The starting design is a nanobody (VHH) modelled against the helices of a WXG100 family type VII secretion target from Actinomycetes.

Target sequence: MAINGMQQSEESATRNGVQALEMAFSGITKCRQDVENTKNNLMSHYKGSDGKAFMDLVTAWEEKADVILVNVQDMIETLNQTLSEHGKQQGAAVDSINREYAQSDAVFDALRG

Starting binder: QVQLVETGGGLVQPGGSLRLSCTASGFTLRDYFMRWVRQAPGKGLEWLSGISKGSGSITYADSVKGRFTISRDNAKNTLYLQMNSLQPDDTAVYFCAALGLRYDSSSRRRRFRQYWGQGTQVTVSS

This is the structural model for those sequences.
Amino acid sequence: MAINGMQQSEESATRNGVQALEMAFSGITKCRQDVENTKNNLMSHYKGSDGKAFMDLVTAWEEKADVILVNVQDMIETLNQTLSEHGKQQGAAVDSINREYAQSDAVFDALRG
Amino acid sequence: QVQLVETGGGLVQPGGSLRLSCTASGFTLRDYFMRWVRQAPGKGLEWLSGISKGSGSITYADSVKGRFTISRDNAKNTLYLQMNSLQPDDTAVYFCAALGLRYDSSSRRRRFRQYWGQGTQVTVSS
Repeated sequence: MAINGMQQSEESATRNGVQALEMAFSGITKCRQDVENTKNNLMSHYKGSDGKAFMDLVTAWEEKADVILVNVQDMIETLNQTLSEHGKQQGAAVDSINREYAQSDAVFDALRG
Repeated sequence: QVQLVETGGGLVQPGGSLRLSCTASGFTLRDYFMRWVRQAPGKGLEWLSGISKGSGSITYADSVKGRFTISRDNAKNTLYLQMNSLQPDDTAVYFCAALGLRYDSSSRRRRFRQYWGQGTQVTVSS
């Protein structure tokens, strides 16, 4: 319970972290696309120096969003490496459990009747 | 030395298909967030699709979802965009881009790096 419970709890927290980061990545990507579309739409209505200043501001924002996306991607990759190492350990344990379970099938079937 | 080269563009009839390729040289494409972007005549850049460096996350703009498929082949250091059911408003120059962070020892920070190809023309017309 304690050792297996702690390891399973850490894996679950890591999977939850991956899911949250993937949702953030997708959300930021969508937001960046919406900003790009808004910029393109407003470009047809704004001309001259005021339009250029606005476009420069939006472009700077898009660059920051891209930096955030790449950082989130690095975090996801790091967490996935952690899950892969846990999966190798868990896979070995599952193989041992599956071997034990296969030998227990006759007992299980007898109990069911 | 660092280069992205898009190929596979051309003229196609409405409803047709094309597969674009983006080959990287001077760096390993797998280590970057890869993106397809297009620019239609008289319009700004439109983000189309992205694929994470581990390929665990693939995204599409609503305008191409279901018709376009992004993929990569690490052995050929090449990114692909399969485009199906093409329509005249898909006419554009298509670019691939690679985005990543590279540690910069002088600033002690990971710095954003972005590489772009020169683009390939896709024309959808009868």

Residues are numbered sequentially along each chain, not by an antibody scheme. Binder framework residues L45 and W47 lie along target T29, Q33, E36 and N40. CDR1 meets target F25 and D66, CDR2 meets Q73 and D74, and CDR3 covers D66, V67 and V70 and reaches D74.

Every structure and binding outcome here is computed, not measured. Each mutant is made from, and compared with, the best design so far, called the baseline.

The first mutant carries S57L, at a CDR2 serine that grazes target F25. The computed result is weaker binding. No reliable pose emerges, so contacts cannot explain the loss, and serine stays.

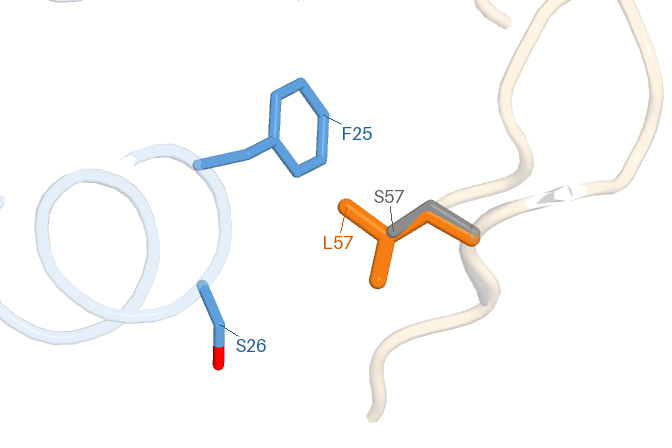
S57L laid onto the baseline pose near F25 and S26, with the old side chain gray, the new one orange and target residues blue. The close-ups each come from a single predicted structure, whose polar contacts are dashed; a bond that most other predictions lack is treated as absent in the text.

F112Y adds a hydroxyl to a CDR3 ring that rests on target D66, V67 and V70. Our calculations indicate that it disfavors complex formation. The mutant's placement is uncertain, but a longer side chain with a polar tip may fit poorly against the valines.

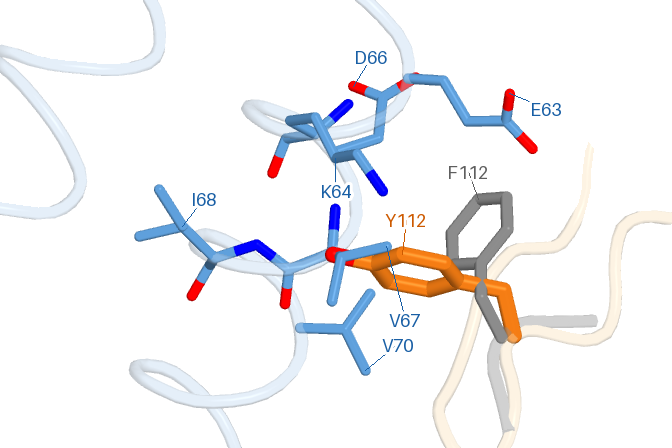
F112Y on the baseline pose, with target D66, V67 and V70.

L99H and F112V come together in CDR3, where L99 leans on target D66 and F112 covers D66, V67 and V70. The predicted outcome is a decline in binding, with no dependable pose. Both substitutions remove nonpolar surface, which may matter, though neither can be blamed alone.

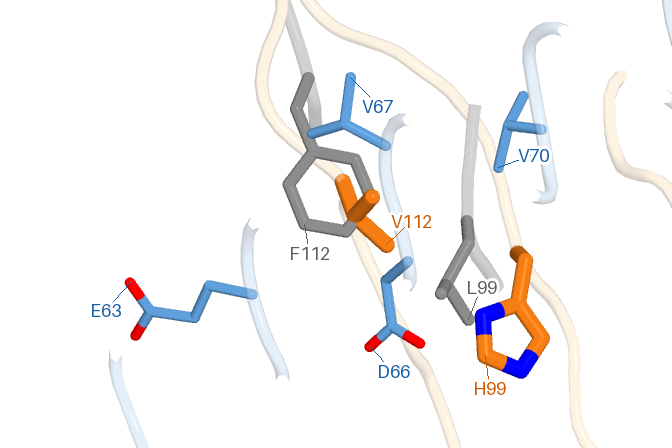
L99H and F112V with target E63, D66, V67 and V70.

R35G is paired with F112E. In CDR1, R35 forms a salt bridge with target D66 close to the like-charged target R32, while F112 lies on D66 and the valines. The pair is predicted to be detrimental relative to the baseline. The complex is unresolved, but a glutamate near acidic D66 could be repelled, especially with the arginine gone.

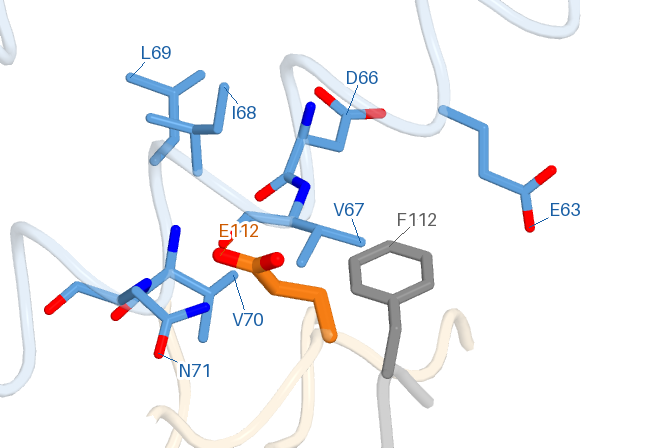
F112E on the baseline pose, with target E63, D66, V67 and V70.

R110L replaces a CDR3 arginine that forms a salt bridge with target D74. Binding is computed to weaken. The mutant cannot be placed with confidence, but leucine has no charge to offer the aspartate, a plausible cause.

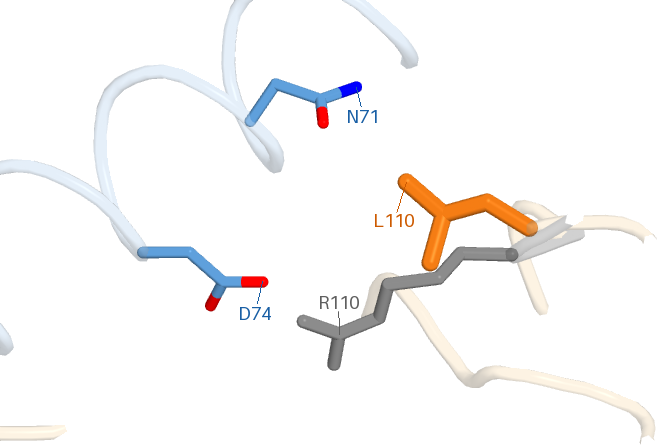
R110L on the baseline pose, beside target N71 and D74.

K53R alters a CDR2 lysine that pairs with target D74, lies against Q73 and shares a backbone hydrogen bond with it. The calculations indicate that this disfavors the complex, and they yield no settled pose. Since the charge is conserved, the broader arginine tip may suit this particular loop arrangement less well.

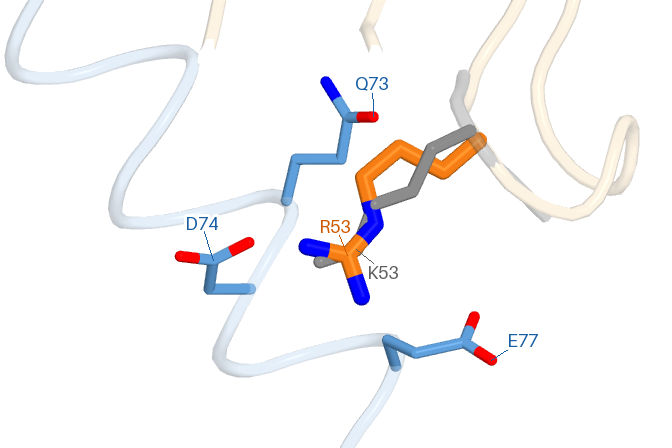
K53R on the baseline pose, with target Q73, D74 and E77.

G100L adds a side chain where CDR3 only brushes target V70. Modelled binding declines, and the starting design remains the baseline. There is no trustworthy pose to inspect; the loop may need glycine's flexibility, or may lack room for leucine.

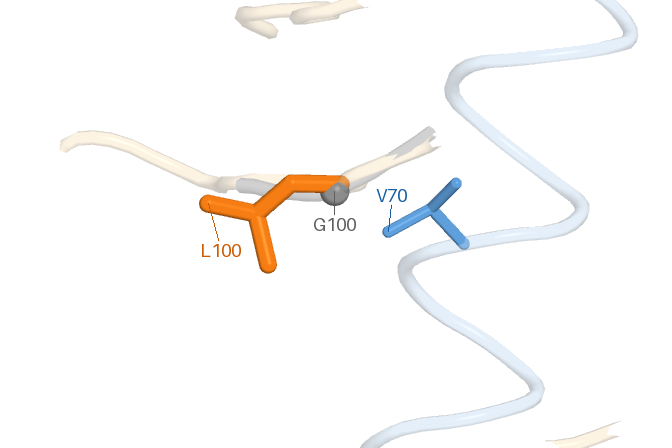
G100L on the baseline pose, next to target V70.

F33Y and F112L change a CDR1 ring that rests on target F25 and the CDR3 ring over D66, V67 and V70. The pair is predicted to be beneficial and becomes the baseline. Y33 now meets target Q73, and L112 sits on V67. Backbone hydrogen bonds also appear from binder L45 to target Q33 and from binder G54 to target E77. The binder may be seating more snugly, but the credit cannot be divided between the substitutions.

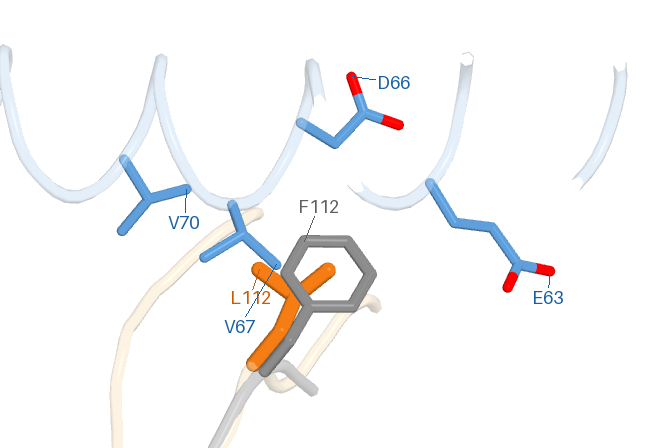
F112L with target E63, D66, V67 and V70.

R110S puts a small polar residue in place of the arginine paired with target D74. The computed result is far weaker binding, without a credible pose. Both leucine and serine fare poorly here, which suggests that the position supplies a positive charge with enough reach to meet D74.

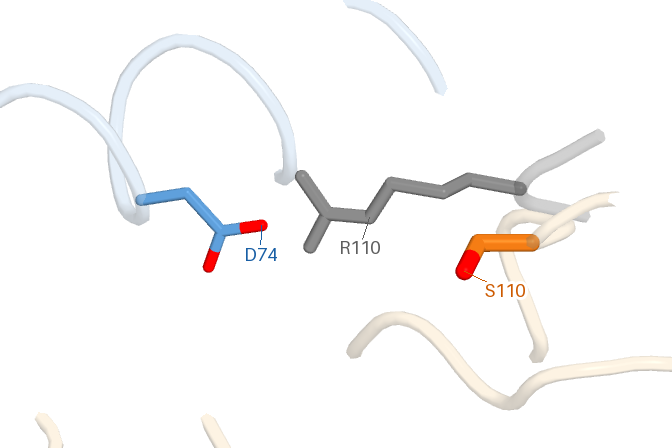
R110S on the baseline pose, beside target D74.

S52P changes a CDR2 serine in glancing contact with target Q73 and E77. Our calculations indicate that it disfavors complex formation. No clear binding mode results; proline restricts the backbone and lacks an amide hydrogen, so it may distort the loop.

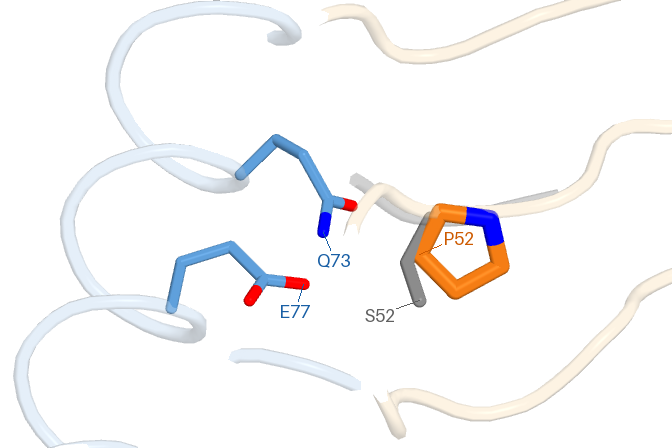
S52P on the baseline pose, with target Q73 and E77.

G54R replaces the CDR2 glycine that has a backbone hydrogen bond to target E77. The predicted outcome is an improvement, and the substitution is carried forward. R54 keeps that bond, lies along E77 and forms a salt bridge with it. A long, positive side chain probably helps by adding both surface contact and charge attraction at this acidic stretch of helix.

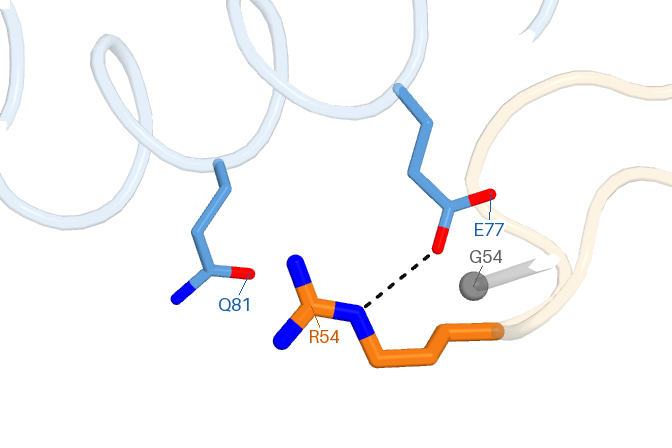
G54R with target E77 and Q81, the previous binder overlaid on the new pose.

S55T adds a methyl group to the neighboring serine, which lightly touches target E77. It is expected to be strongly detrimental relative to the baseline. No firm pose is available to explain so large an effect, although branching close to the backbone could strain a tight turn.

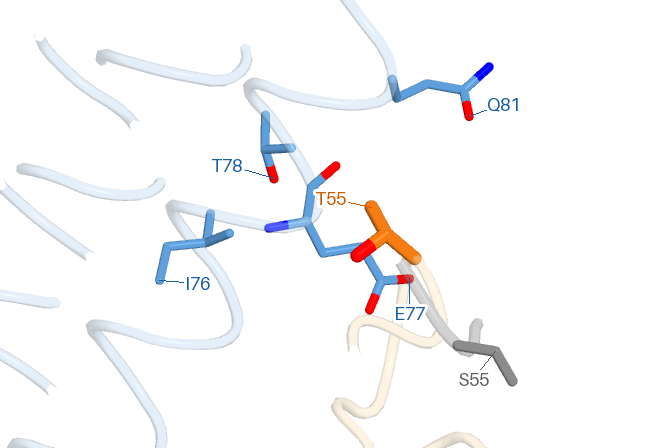
S55T on the baseline pose, with target I76, E77 and Q81.

Y33M is combined with R109F. Binder Y33 now contacts target F25, V70 and Q73, whereas R109 in CDR3 has no consistent partner. Computed binding is about the same, and neither substitution is kept. The binder adopts a different pose, with M33 on target V67 and V70 and F109 still without a stable contact. One set of nonpolar contacts may have been traded for a comparable one.

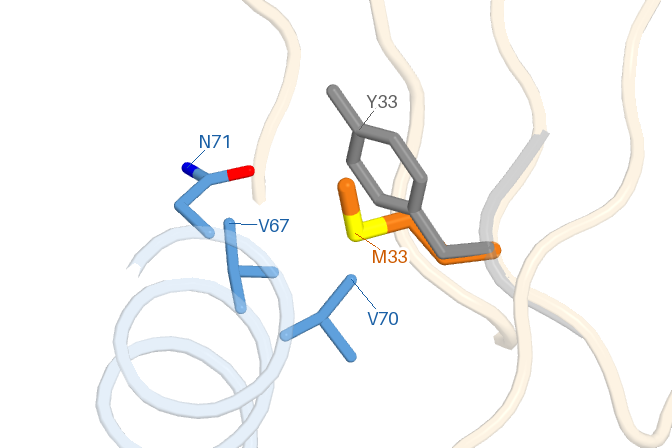
Y33M with target V67, V70 and N71, the previous binder overlaid on the new pose.

R35K changes the CDR1 arginine that pairs with target D66 and sits near target R32. The calculations indicate that it favors complex formation, so it joins the baseline. K35 loses the salt bridge and remains near R32, so the contacts alone do not explain the gain. Perhaps the slimmer lysine is easier to accommodate beside another positive residue.

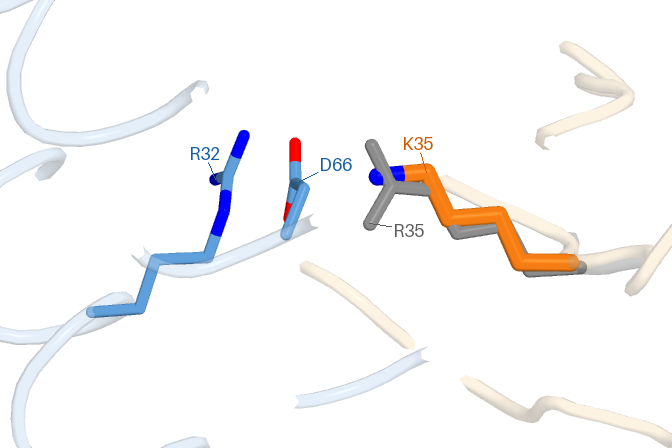
R35K with target R32 and D66.

Y33N puts a short amide in place of the ring, which in this baseline lies against target V70 and Q73. The modelled outcome is a steep decline. N33 hydrogen-bonds to Q73 and binder R109 gains a salt bridge with target D109, but binder S57 loses its hydrogen bond to Q73 and its contact with I76. The new polar links apparently cannot replace the packing of a large side chain, which may also steady CDR2.

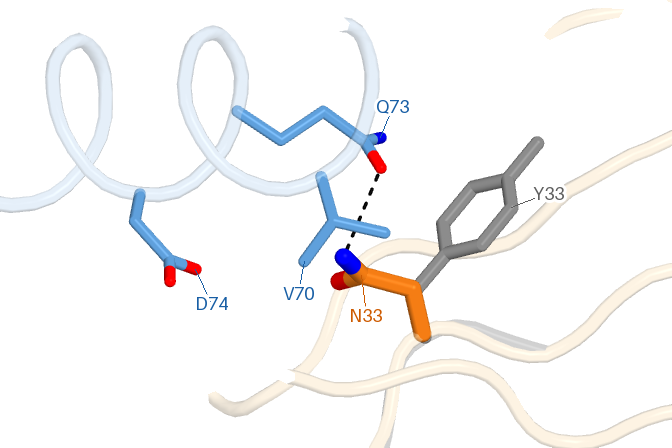
Y33N with target V70, Q73 and D74, the previous binder overlaid on the new pose.

S57F replaces the serine that hydrogen-bonds to target Q73 and touches I76. It is predicted to be beneficial and enters the baseline. F57 nestles among target E22, F25, Q73 and I76, although binder R54 loses its salt bridge with E77. Broad packing across neighboring helices probably outweighs the lost polar contacts. Leucine did worse here in the starting design, so the gain may depend on the flat ring, on the intervening substitutions, or on both.

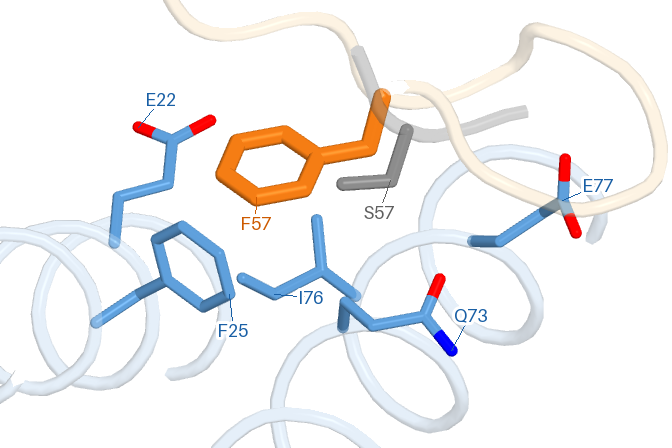
S57F with target E22, F25, Q73 and I76.

S52H and L101K come together. Binder S52 now lies against target E77 and hydrogen-bonds to it, while L101 in CDR3 covers V67 and V70. Binding is computed to be far weaker. In a different pose, H52 contacts target E22 and F25 and hydrogen-bonds to S26 and the E22 backbone, while K101 touches V70 and pairs with D74. Giving up the original E77 and V67 contacts may cost more than these return, though the two effects cannot be separated.

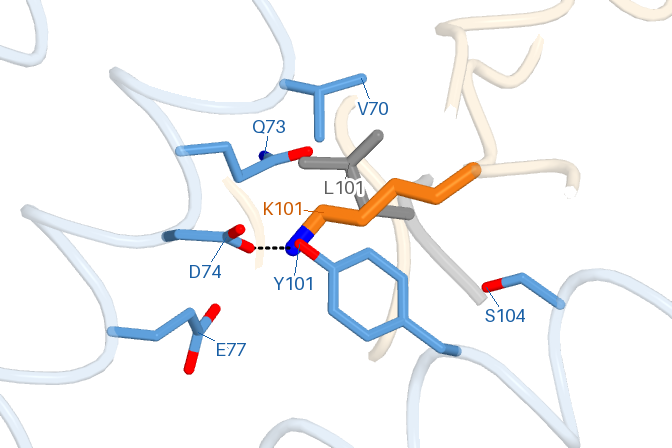
L101K with target V70, Q73 and D74, the previous binder overlaid on the new pose.

S52R changes only that serine, with its hydrogen bond to target E77. Our calculations indicate that it disfavors the complex. The pose shifts, and R52 pairs with target E22 and lies on F25 and Q73. Binder K53 gains contacts with Q73 and S55 a hydrogen bond to E77, but Y33 leaves Q73, and R54 and G56 lose their backbone bonds to E77. The bulky residue seems to lever the loop out of its close fit around the glutamate.

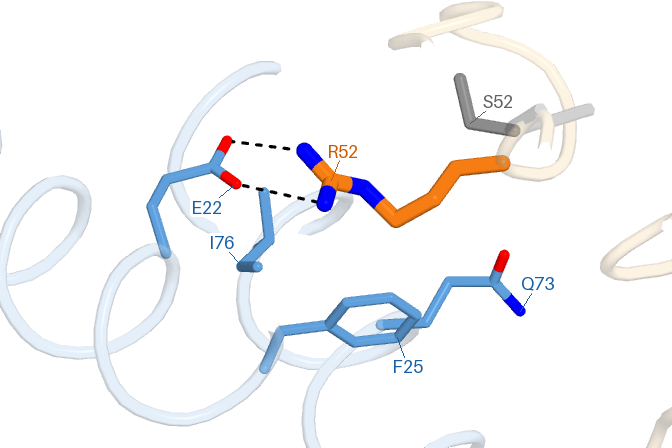
S52R with target E22, F25, Q73 and I76, the previous binder overlaid on the new pose.

K53R returns, now at a lysine that pairs with target D74 and has a backbone hydrogen bond to E77. The predicted outcome is essentially no change, so lysine stays. R53 preserves both interactions. The same substitution was unfavorable in the starting design, which suggests that its effect depends on how the surrounding loop sits.

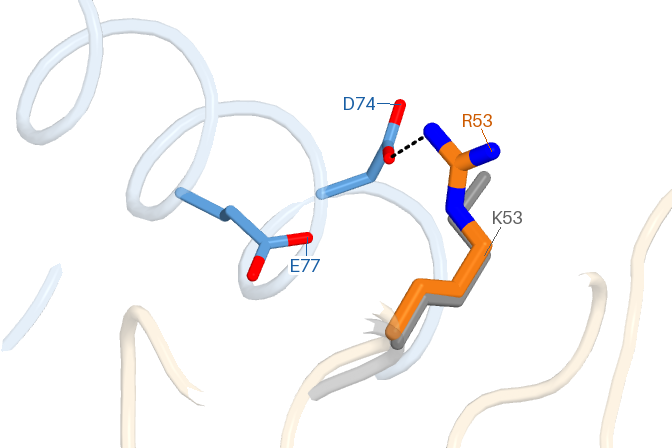
K53R with target D74 and E77.

The best design overall carries F33Y, R35K, G54R, S57F and F112L. It is predicted to bind far better than the start, and its interface is modelled with confidence.

Final binder: QVQLVETGGGLVQPGGSLRLSCTASGFTLRDYYMKWVRQAPGKGLEWLSGISKRSGFITYADSVKGRFTISRDNAKNTLYLQMNSLQPDDTAVYFCAALGLRYDSSSRRRRLRQYWGQGTQVTVSS

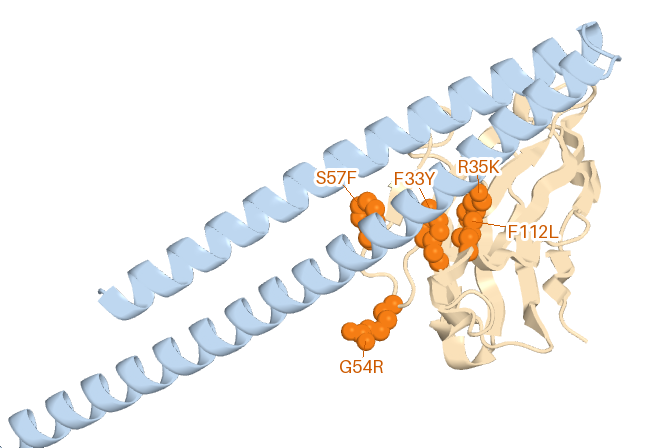
The whole final complex, with the target pale blue, the binder pale orange and side chains that differ from the start as orange spheres.

The predictions favor a binder whose CDR2 closes around target E77, using a small hydrogen-bonding serine at 52 and backbone bonds from residues 53 through 56. They favor a positive residue at 53 for target D74, serine at 55, and arginine at 54, which in the final model lies along E77 and hydrogen-bonds to Q81. Arginine is also preferred at binder 110, although its earlier salt bridge to D74 is not among the final contacts.

Beside this polar cluster, the models favor broad packing. Binder Y33 covers target F25 and Q73, F57 spans these as well as E22 and I76, and T59 adds contact with F25. Binder leucines 99, 101 and 112 cover the patch of D66, V67 and V70, while framework L45 and W47 hold target T29, Q33 and E36. Lysine is preferred to arginine at binder 35, near target R32.

The predictions argue against proline or bulk at 52, threonine at 55, a short polar residue at 33, leucine at 100, tyrosine at 112 and an uncharged residue at 110. They also caution against judging a mutant by a new salt bridge, since several gain one and still fare worse as packing or the fit around E77 is lost.